The target is the thiamine biosynthesis protein ThiS from Cloacibacillus sp. An23.

Target sequence: MRNLKIVLNGEAFDCPDGTTLLGLIRLRGLAPERVAAEAGGAIVRRSDFGSFVLSPGERVELVHFVGGG

Starting antibody Fv, numbered sequentially along each chain: VH: QVQLQQSGPGLVKPSQTLSLTCGISGDSVSKSRVAWNWLRQSPSRGLEWLGRTYLLLQWLNDYAVSMKSRITINPDTSRNQFSLQLNSVTPEDTAVYYCARTTNSDPNNEIKQPIVWGRGTLVTVSS VL: QSVLTQPPSASGTPGQRVTISCSGSSSDIDPDSINWYQQVPGKPPKLLIYYNNKRPSGVSDRFSGSKSGTSASLAISGLQSEDEADYYCEALDAKKGSVVFGGGTKLTVL

All structures and effects on binding described here are computed predictions, not measurements.

The first design carries VH V34→R/L60→D. In the starting antibody, VH V34 in CDR-H1 only grazes the target's F65, and VH L60 in CDR-H2 only grazes its I43. The pair is predicted to bind worse. The arginine brushes target V63, the aspartate finds no stable partner, and CDR-H3 loses contacts with target V66 and R28. Both new charges lie near hydrophobic residues, which may be unfavorable. The starting antibody remains the working design.

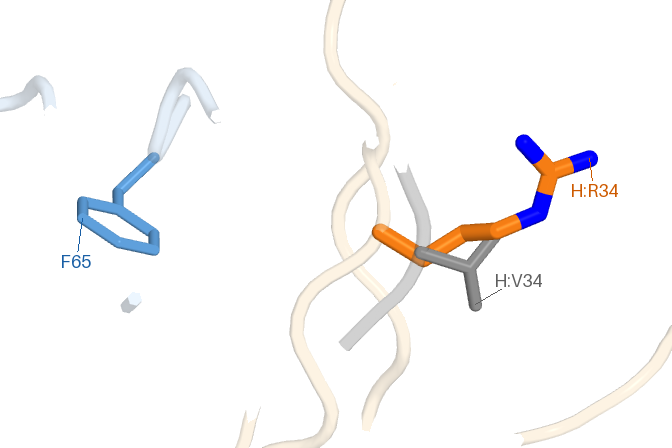
VH V34→R near target F65, with the old side chain in gray, the new one in orange and target residues in blue. Dashes in these pictures mark polar contacts in a single prediction; the text counts only contacts that most of the models share.

VH L57→I alters a CDR-H2 leucine that rests against target E38, A42 and I43. Predicted binding is essentially unchanged. Isoleucine still meets E38 and I43, trades A42 for G41 and makes a hydrogen bond from its backbone to E38. This patch appears to accept either aliphatic shape, and the leucine stays.

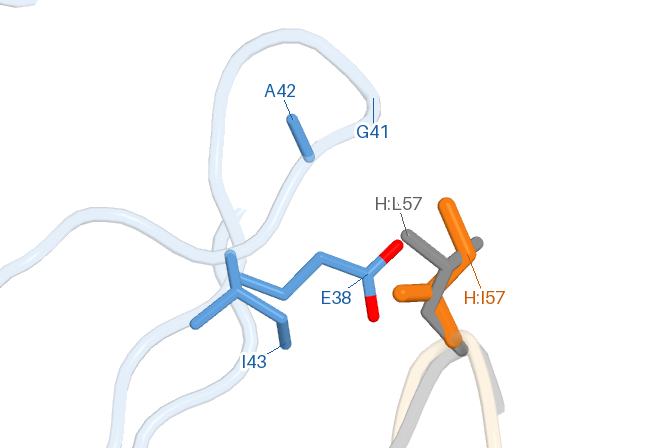
VH L57→I with target E38, G41, A42 and I43.

In VH L56→W/N108→H, the leucine being replaced lies across target A36, A37, E38, I43 and V63, while the CDR-H3 asparagine hydrogen-bonds to the backbone of target R28. This design is predicted to bind far worse and is dropped. No reliable bound arrangement emerges. Tryptophan may be too bulky for the leucine's closely surrounded site, though the histidine could also contribute.

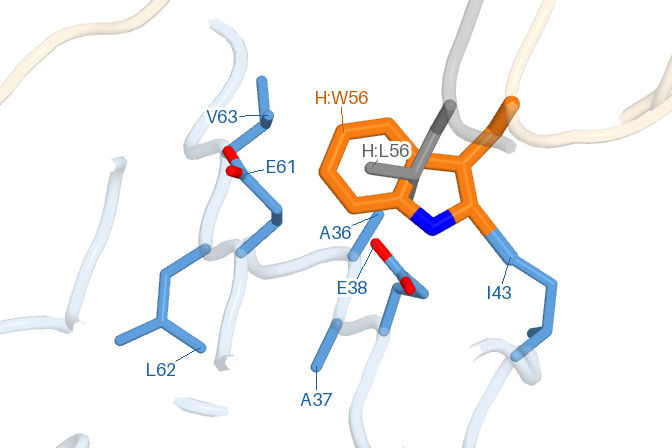
VH L56→W with target A36, A37, E38, I43 and V63.

VH T102→H/T103→V changes adjacent CDR-H3 threonines. The first lightly touches target F65 and V66, and the second shares a backbone hydrogen bond with V66. The prediction is better binding, and this becomes the working design. VH H102 hydrogen-bonds to the V66 backbone and lies against the target's C-terminal glycines, G67 to G69, while VL Y37 gains a bond to the G68 backbone. VH V103 has no persistent contact here, and CDR-H3 gives up some others with target H64 and V66. Glycines leave their backbone exposed, which plausibly suits a flat, polar ring, but the two substitutions share the credit.

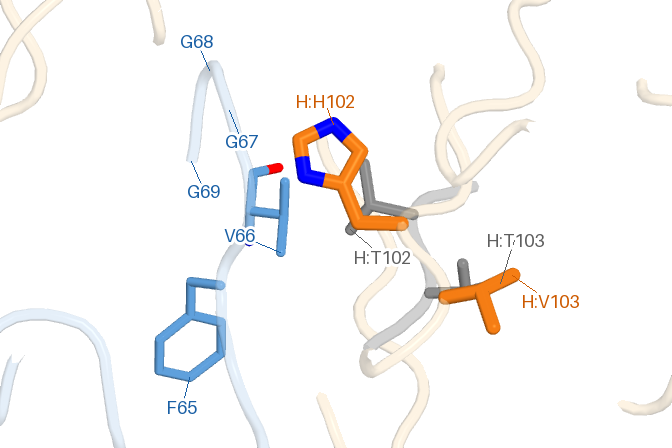
VH T102→H/T103→V with target F65, V66 and G67 to G69.

VH L56→K/S105→R replaces the leucine on the target's A36–I43–V63 patch, where it now also reaches E61, and a CDR-H3 serine that hydrogen-bonds to target H64. Much worse binding is predicted, so neither is kept. The model cannot place the antibody with confidence. Despite the nearby glutamates, lysine may be a poor match for a largely nonpolar patch, and arginine may crowd the serine's site.

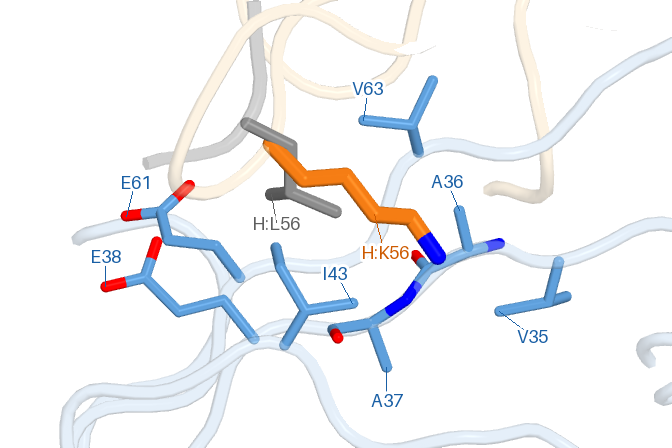
VH L56→K, laid onto the earlier design's pose, with target A36, E38, I43, E61 and V63.

VH L60→I/D106→N involves two residues in only marginal contact, with target I43 and R28 respectively. Together the substitutions are predicted to bind far worse and are set aside. Isoleucine settles against I43, asparagine remains at the fringe of R28, and VH H102 loses touch with target G69. Removing a negative charge near R28 may matter, since VH D106 forms a salt bridge with it in the starting antibody, but the contacts do not explain so large a loss.

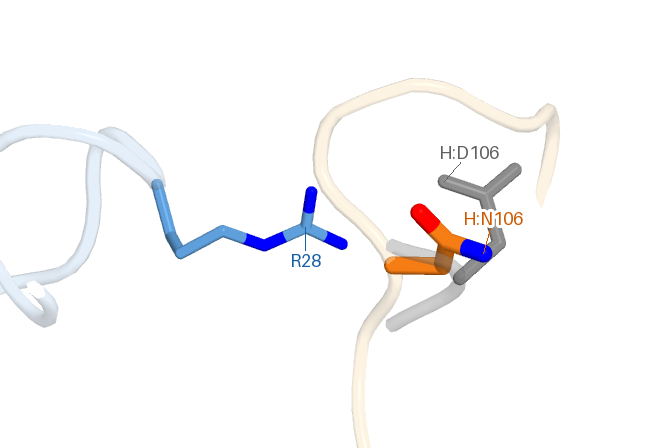
VH D106→N beside target R28.

VL Y50→R replaces a framework tyrosine that leans on target V66. The resulting design is predicted to bind worse, and the tyrosine is retained. Arginine hardly reaches V66, and VH H102 again loses G69, although VH P114 regains contact with V66. A broad aromatic face probably covers the valine better than a flexible, charged chain does.

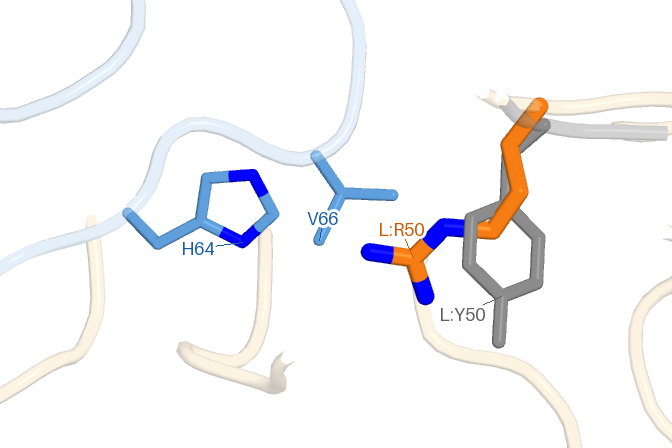
VL Y50→R with target H64 and V66.

VH L57→F/V99→H spans both chains: the leucine is in VH and the valine is in VL. The former contacts target E38, A42 and I43, and the latter, in CDR-L3, contacts target G68. Predicted binding is far worse, and the working design stands. No dependable pose is found. Since VH position 57 accepts isoleucine, any problem there is more likely the ring's size or shape than its hydrophobicity, but histidine could equally obstruct the glycine tail.

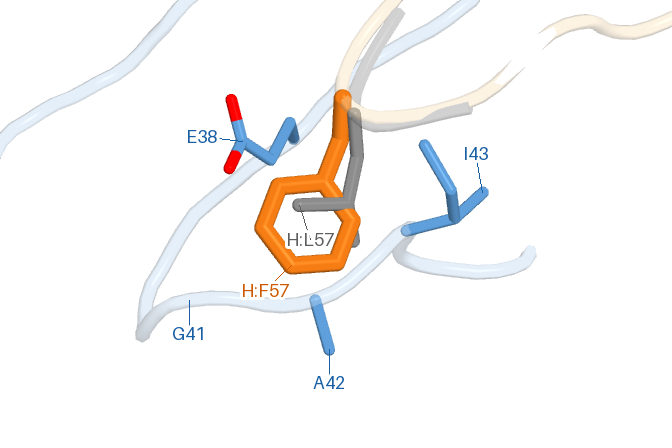
VH L57→F with target E38, G41, A42 and I43.

The next design is VH R52→Q/VL Y51→K. The CDR-H2 arginine lies against target F65 and G69 and hydrogen-bonds to the G69 backbone. The CDR-L2 tyrosine touches target L30, A31 and H64, bonding to the A31 backbone and to H64. This combination is predicted to bind much worse and is rejected. The pose shifts: glutamine keeps only F65, lysine ends up at G69, and VL S33 loses part of its hold on target R34. The missing hydrogen bonds probably help fix the antibody's orientation.

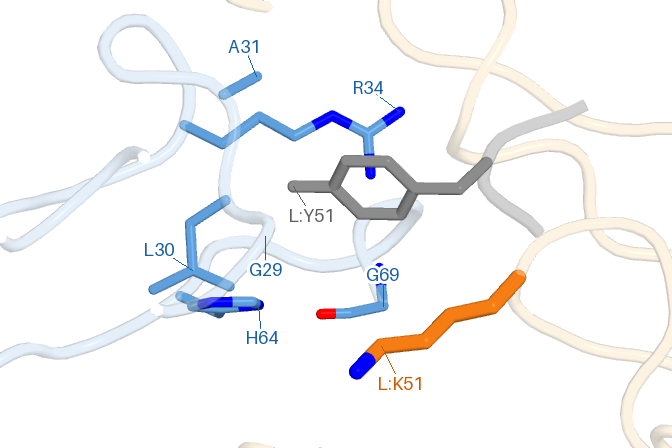
VL Y51→K with target L30, A31, R34, H64 and G69.

VH N108→L/VL A94→T changes two peripheral residues. The asparagine now only skims target R28, and the CDR-L3 alanine skims target E33. The design is predicted to bind better, and both substitutions enter the working design. Leucine rests against R28, while threonine has no lasting contact in this model. An arginine's hydrocarbon stem offers a nonpolar surface, so the leucine is a plausible source of the gain, though it is not tested alone.

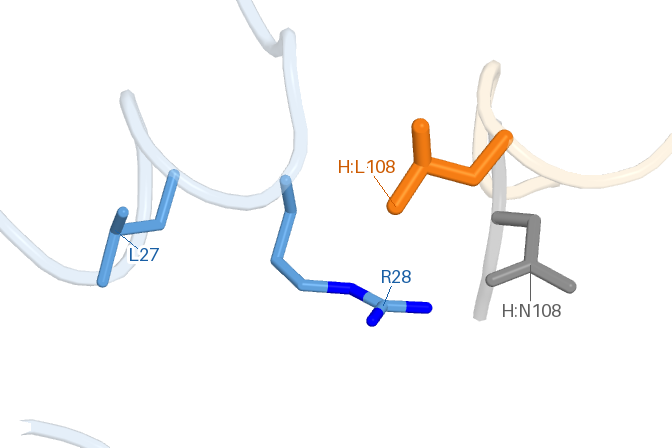
VH N108→L with target L27 and R28.

VH R33→I/R52→K replaces two arginines. VH R33 in CDR-H1 forms a salt bridge with target E61 and lies against N9, bonding to its backbone. VH R52 contacts target F65 and the G69 backbone. Far worse binding is predicted, and both arginines stay. Isoleucine loses the N9 and E61 interactions. Lysine keeps F65 but not the G69 bond, and sits near the like charge of target R46, although VH D62 gains a salt bridge there. The lost polar anchors are the likely cost.

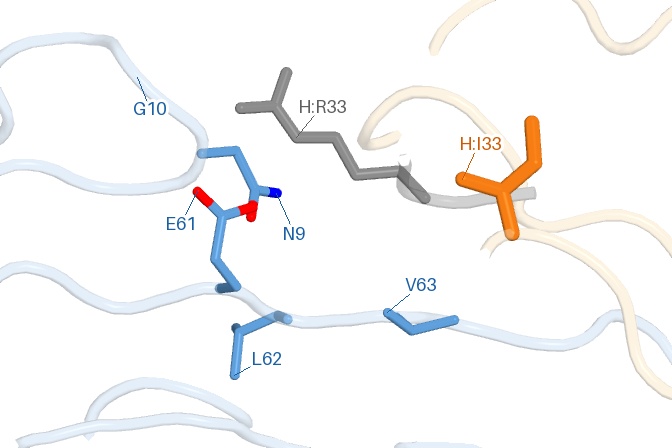
VH R33→I with target N9, G10, E61 and V63.

VH R33→E/R52→Q revisits the same arginines, the partners of target N9 and E61 and of F65 and G69. It too is predicted to bind far worse and is discarded. Glutamate still touches N9 but faces E61 with the same charge, and glutamine again holds only F65. Repulsion in place of a salt bridge is a reasonable explanation, though neither arginine is ever changed alone.

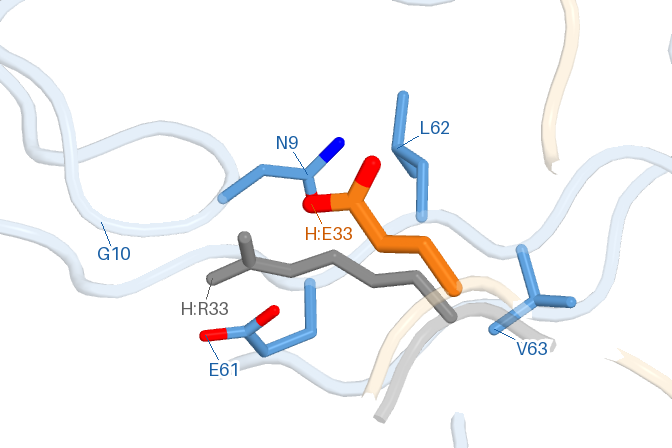
VH R33→E with target N9, G10, E61 and V63.

VL E90→Q neutralizes a CDR-L3 glutamate that forms a salt bridge with target R34. On its own, this substitution is predicted to make binding much worse, so it is not adopted. Glutamine still hydrogen-bonds to R34 and also bonds to the backbone of target G67. Because the two side chains are almost the same size, the result suggests that neutral hydrogen bonds cannot stand in for the charge.

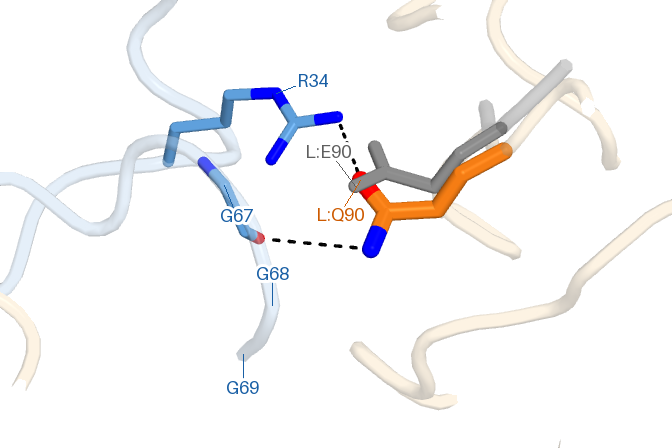
VL E90→Q with target R34 and G67 to G69.

VH I115→P acts near the end of CDR-H3, where isoleucine abuts target G67. The proline variant is predicted to bind better and takes over as the working design. It keeps the G67 contact, while VH N37 now meets target G68 and VH V103 meets V66. The salt bridge from VH D106 to target R28 is lost, as is the contact of VH P107 with L30. Proline restricts the backbone and may hold the loop in a shape that suits the target's tail, although the contacts alone do not establish this.

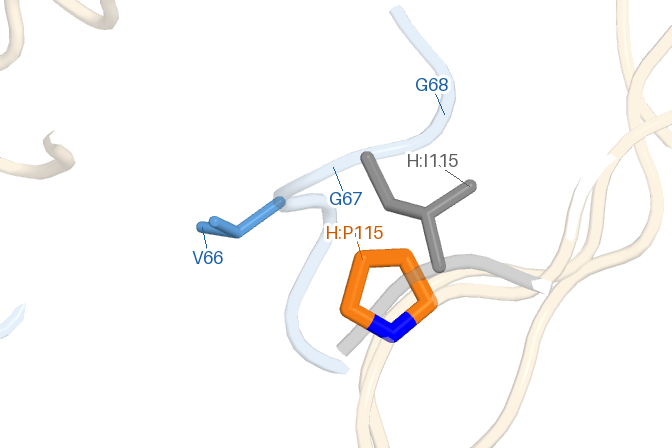
VH I115→P with target V66, G67 and G68.

VL S33→Q/L92→E alters the surroundings of target R34. The CDR-L1 serine touches it and hydrogen-bonds to it through both backbone and side chain, while the CDR-L3 leucine lies against it and target E33. Binding is predicted to be worse, and the substitutions are left behind. Glutamate does form a salt bridge with R34, but the pose moves, glutamine bonds to target H64 instead, and VH H102 loses its F65 contact and G69 bond. An extra ion pair apparently does not compensate for disturbing the fit.

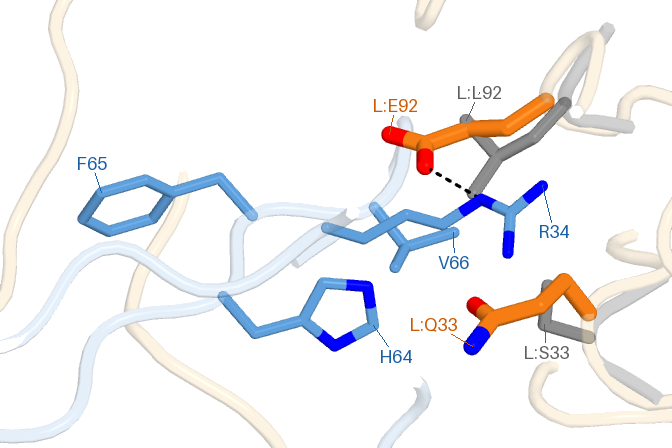
VL S33→Q/L92→E, with the old binder laid onto the new pose, near target R34, H64, F65 and V66.

In VH L60→I/VL E90→D, the leucine now rests on target I43, and the glutamate pairs with target R34 and touches G69. This design is predicted to bind worse than the working design, which is kept. Isoleucine makes only slight contact with I43, and aspartate merely brushes G68 and G69, with no salt bridge. Taken with the glutamine variant, this suggests that VL position 90 needs reach as well as charge, though the isoleucine may share the blame.

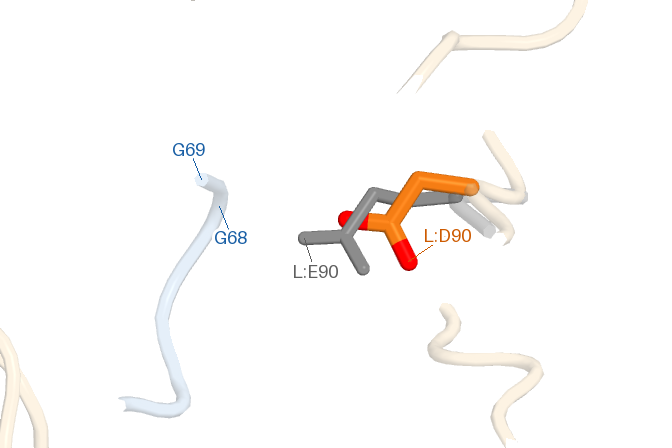
VL E90→D with target G68 and G69.

VL Y51→F removes the hydroxyl from a tyrosine that touches target L30, A31, R34, H64 and V66 and hydrogen-bonds to H64 and the A31 backbone. The predicted result is far worse binding, so tyrosine stays. Phenylalanine remains against H64 and V66 but loses the hydrogen bonds and the other contacts, and CDR-H3 loses bonds to target V66 and G69. The hydroxyl seems to secure the ring and, indirectly, the neighboring interface.

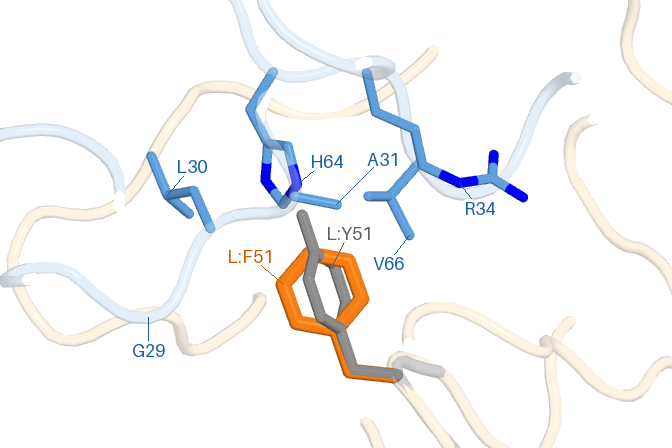
VL Y51→F with target L30, A31, R34, H64 and V66.

The best design overall carries VH T102→H/T103→V/N108→L/I115→P and VL A94→T. It is predicted to bind far better than the starting antibody, with a confidently modelled interface in which VH V103 shares a backbone hydrogen bond with target V66 and VL T94 touches target E33.

Final sequence: VH: QVQLQQSGPGLVKPSQTLSLTCGISGDSVSKSRVAWNWLRQSPSRGLEWLGRTYLLLQWLNDYAVSMKSRITINPDTSRNQFSLQLNSVTPEDTAVYYCARHVNSDPLNEIKQPPVWGRGTLVTVSS VL: QSVLTQPPSASGTPGQRVTISCSGSSSDIDPDSINWYQQVPGKPPKLLIYYNNKRPSGVSDRFSGSKSGTSASLAISGLQSEDEADYYCEALDTKKGSVVFGGGTKLTVL

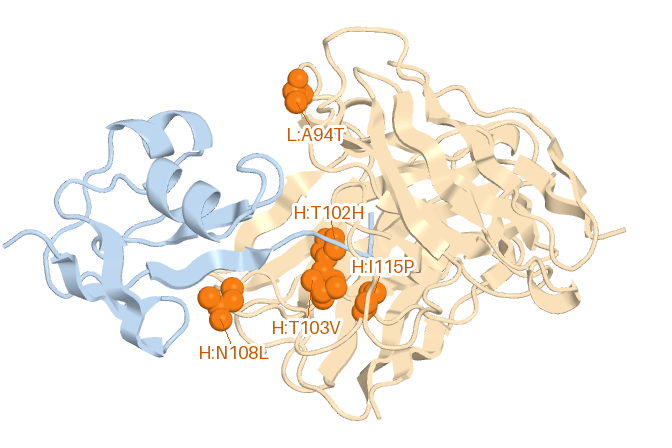
The final complex, with the target in pale blue, the binder in pale orange and side chains that differ from the start as orange spheres.

The predictions favor a binder that closely encloses the target's tail, F65 to G69, with histidine at VH 102 alongside valine at VH 103, proline at VH 115, and tyrosine at VL 50 covering target V66. The clearest polar requirements are a glutamate at VL 90, charged and long enough to reach target R34, and a tyrosine at VL 51 whose hydroxyl can bond to target A31 and H64.

Evidence from paired substitutions also favors arginine at VH 33 for target N9 and E61, arginine at VH 52 beside target F65, and serine at VL 33 with leucine at VL 92 around target R34. The target's A36–I43–V63 patch appears to suit medium aliphatic residues, namely leucine at VH 56 and leucine or isoleucine at VH 57, while target R28 accommodates leucine at VH 108. The predictions argue against bulky rings or new charges on that patch, like charges facing target E61, and seemingly conservative substitutions that remove an anchoring charge or hydroxyl.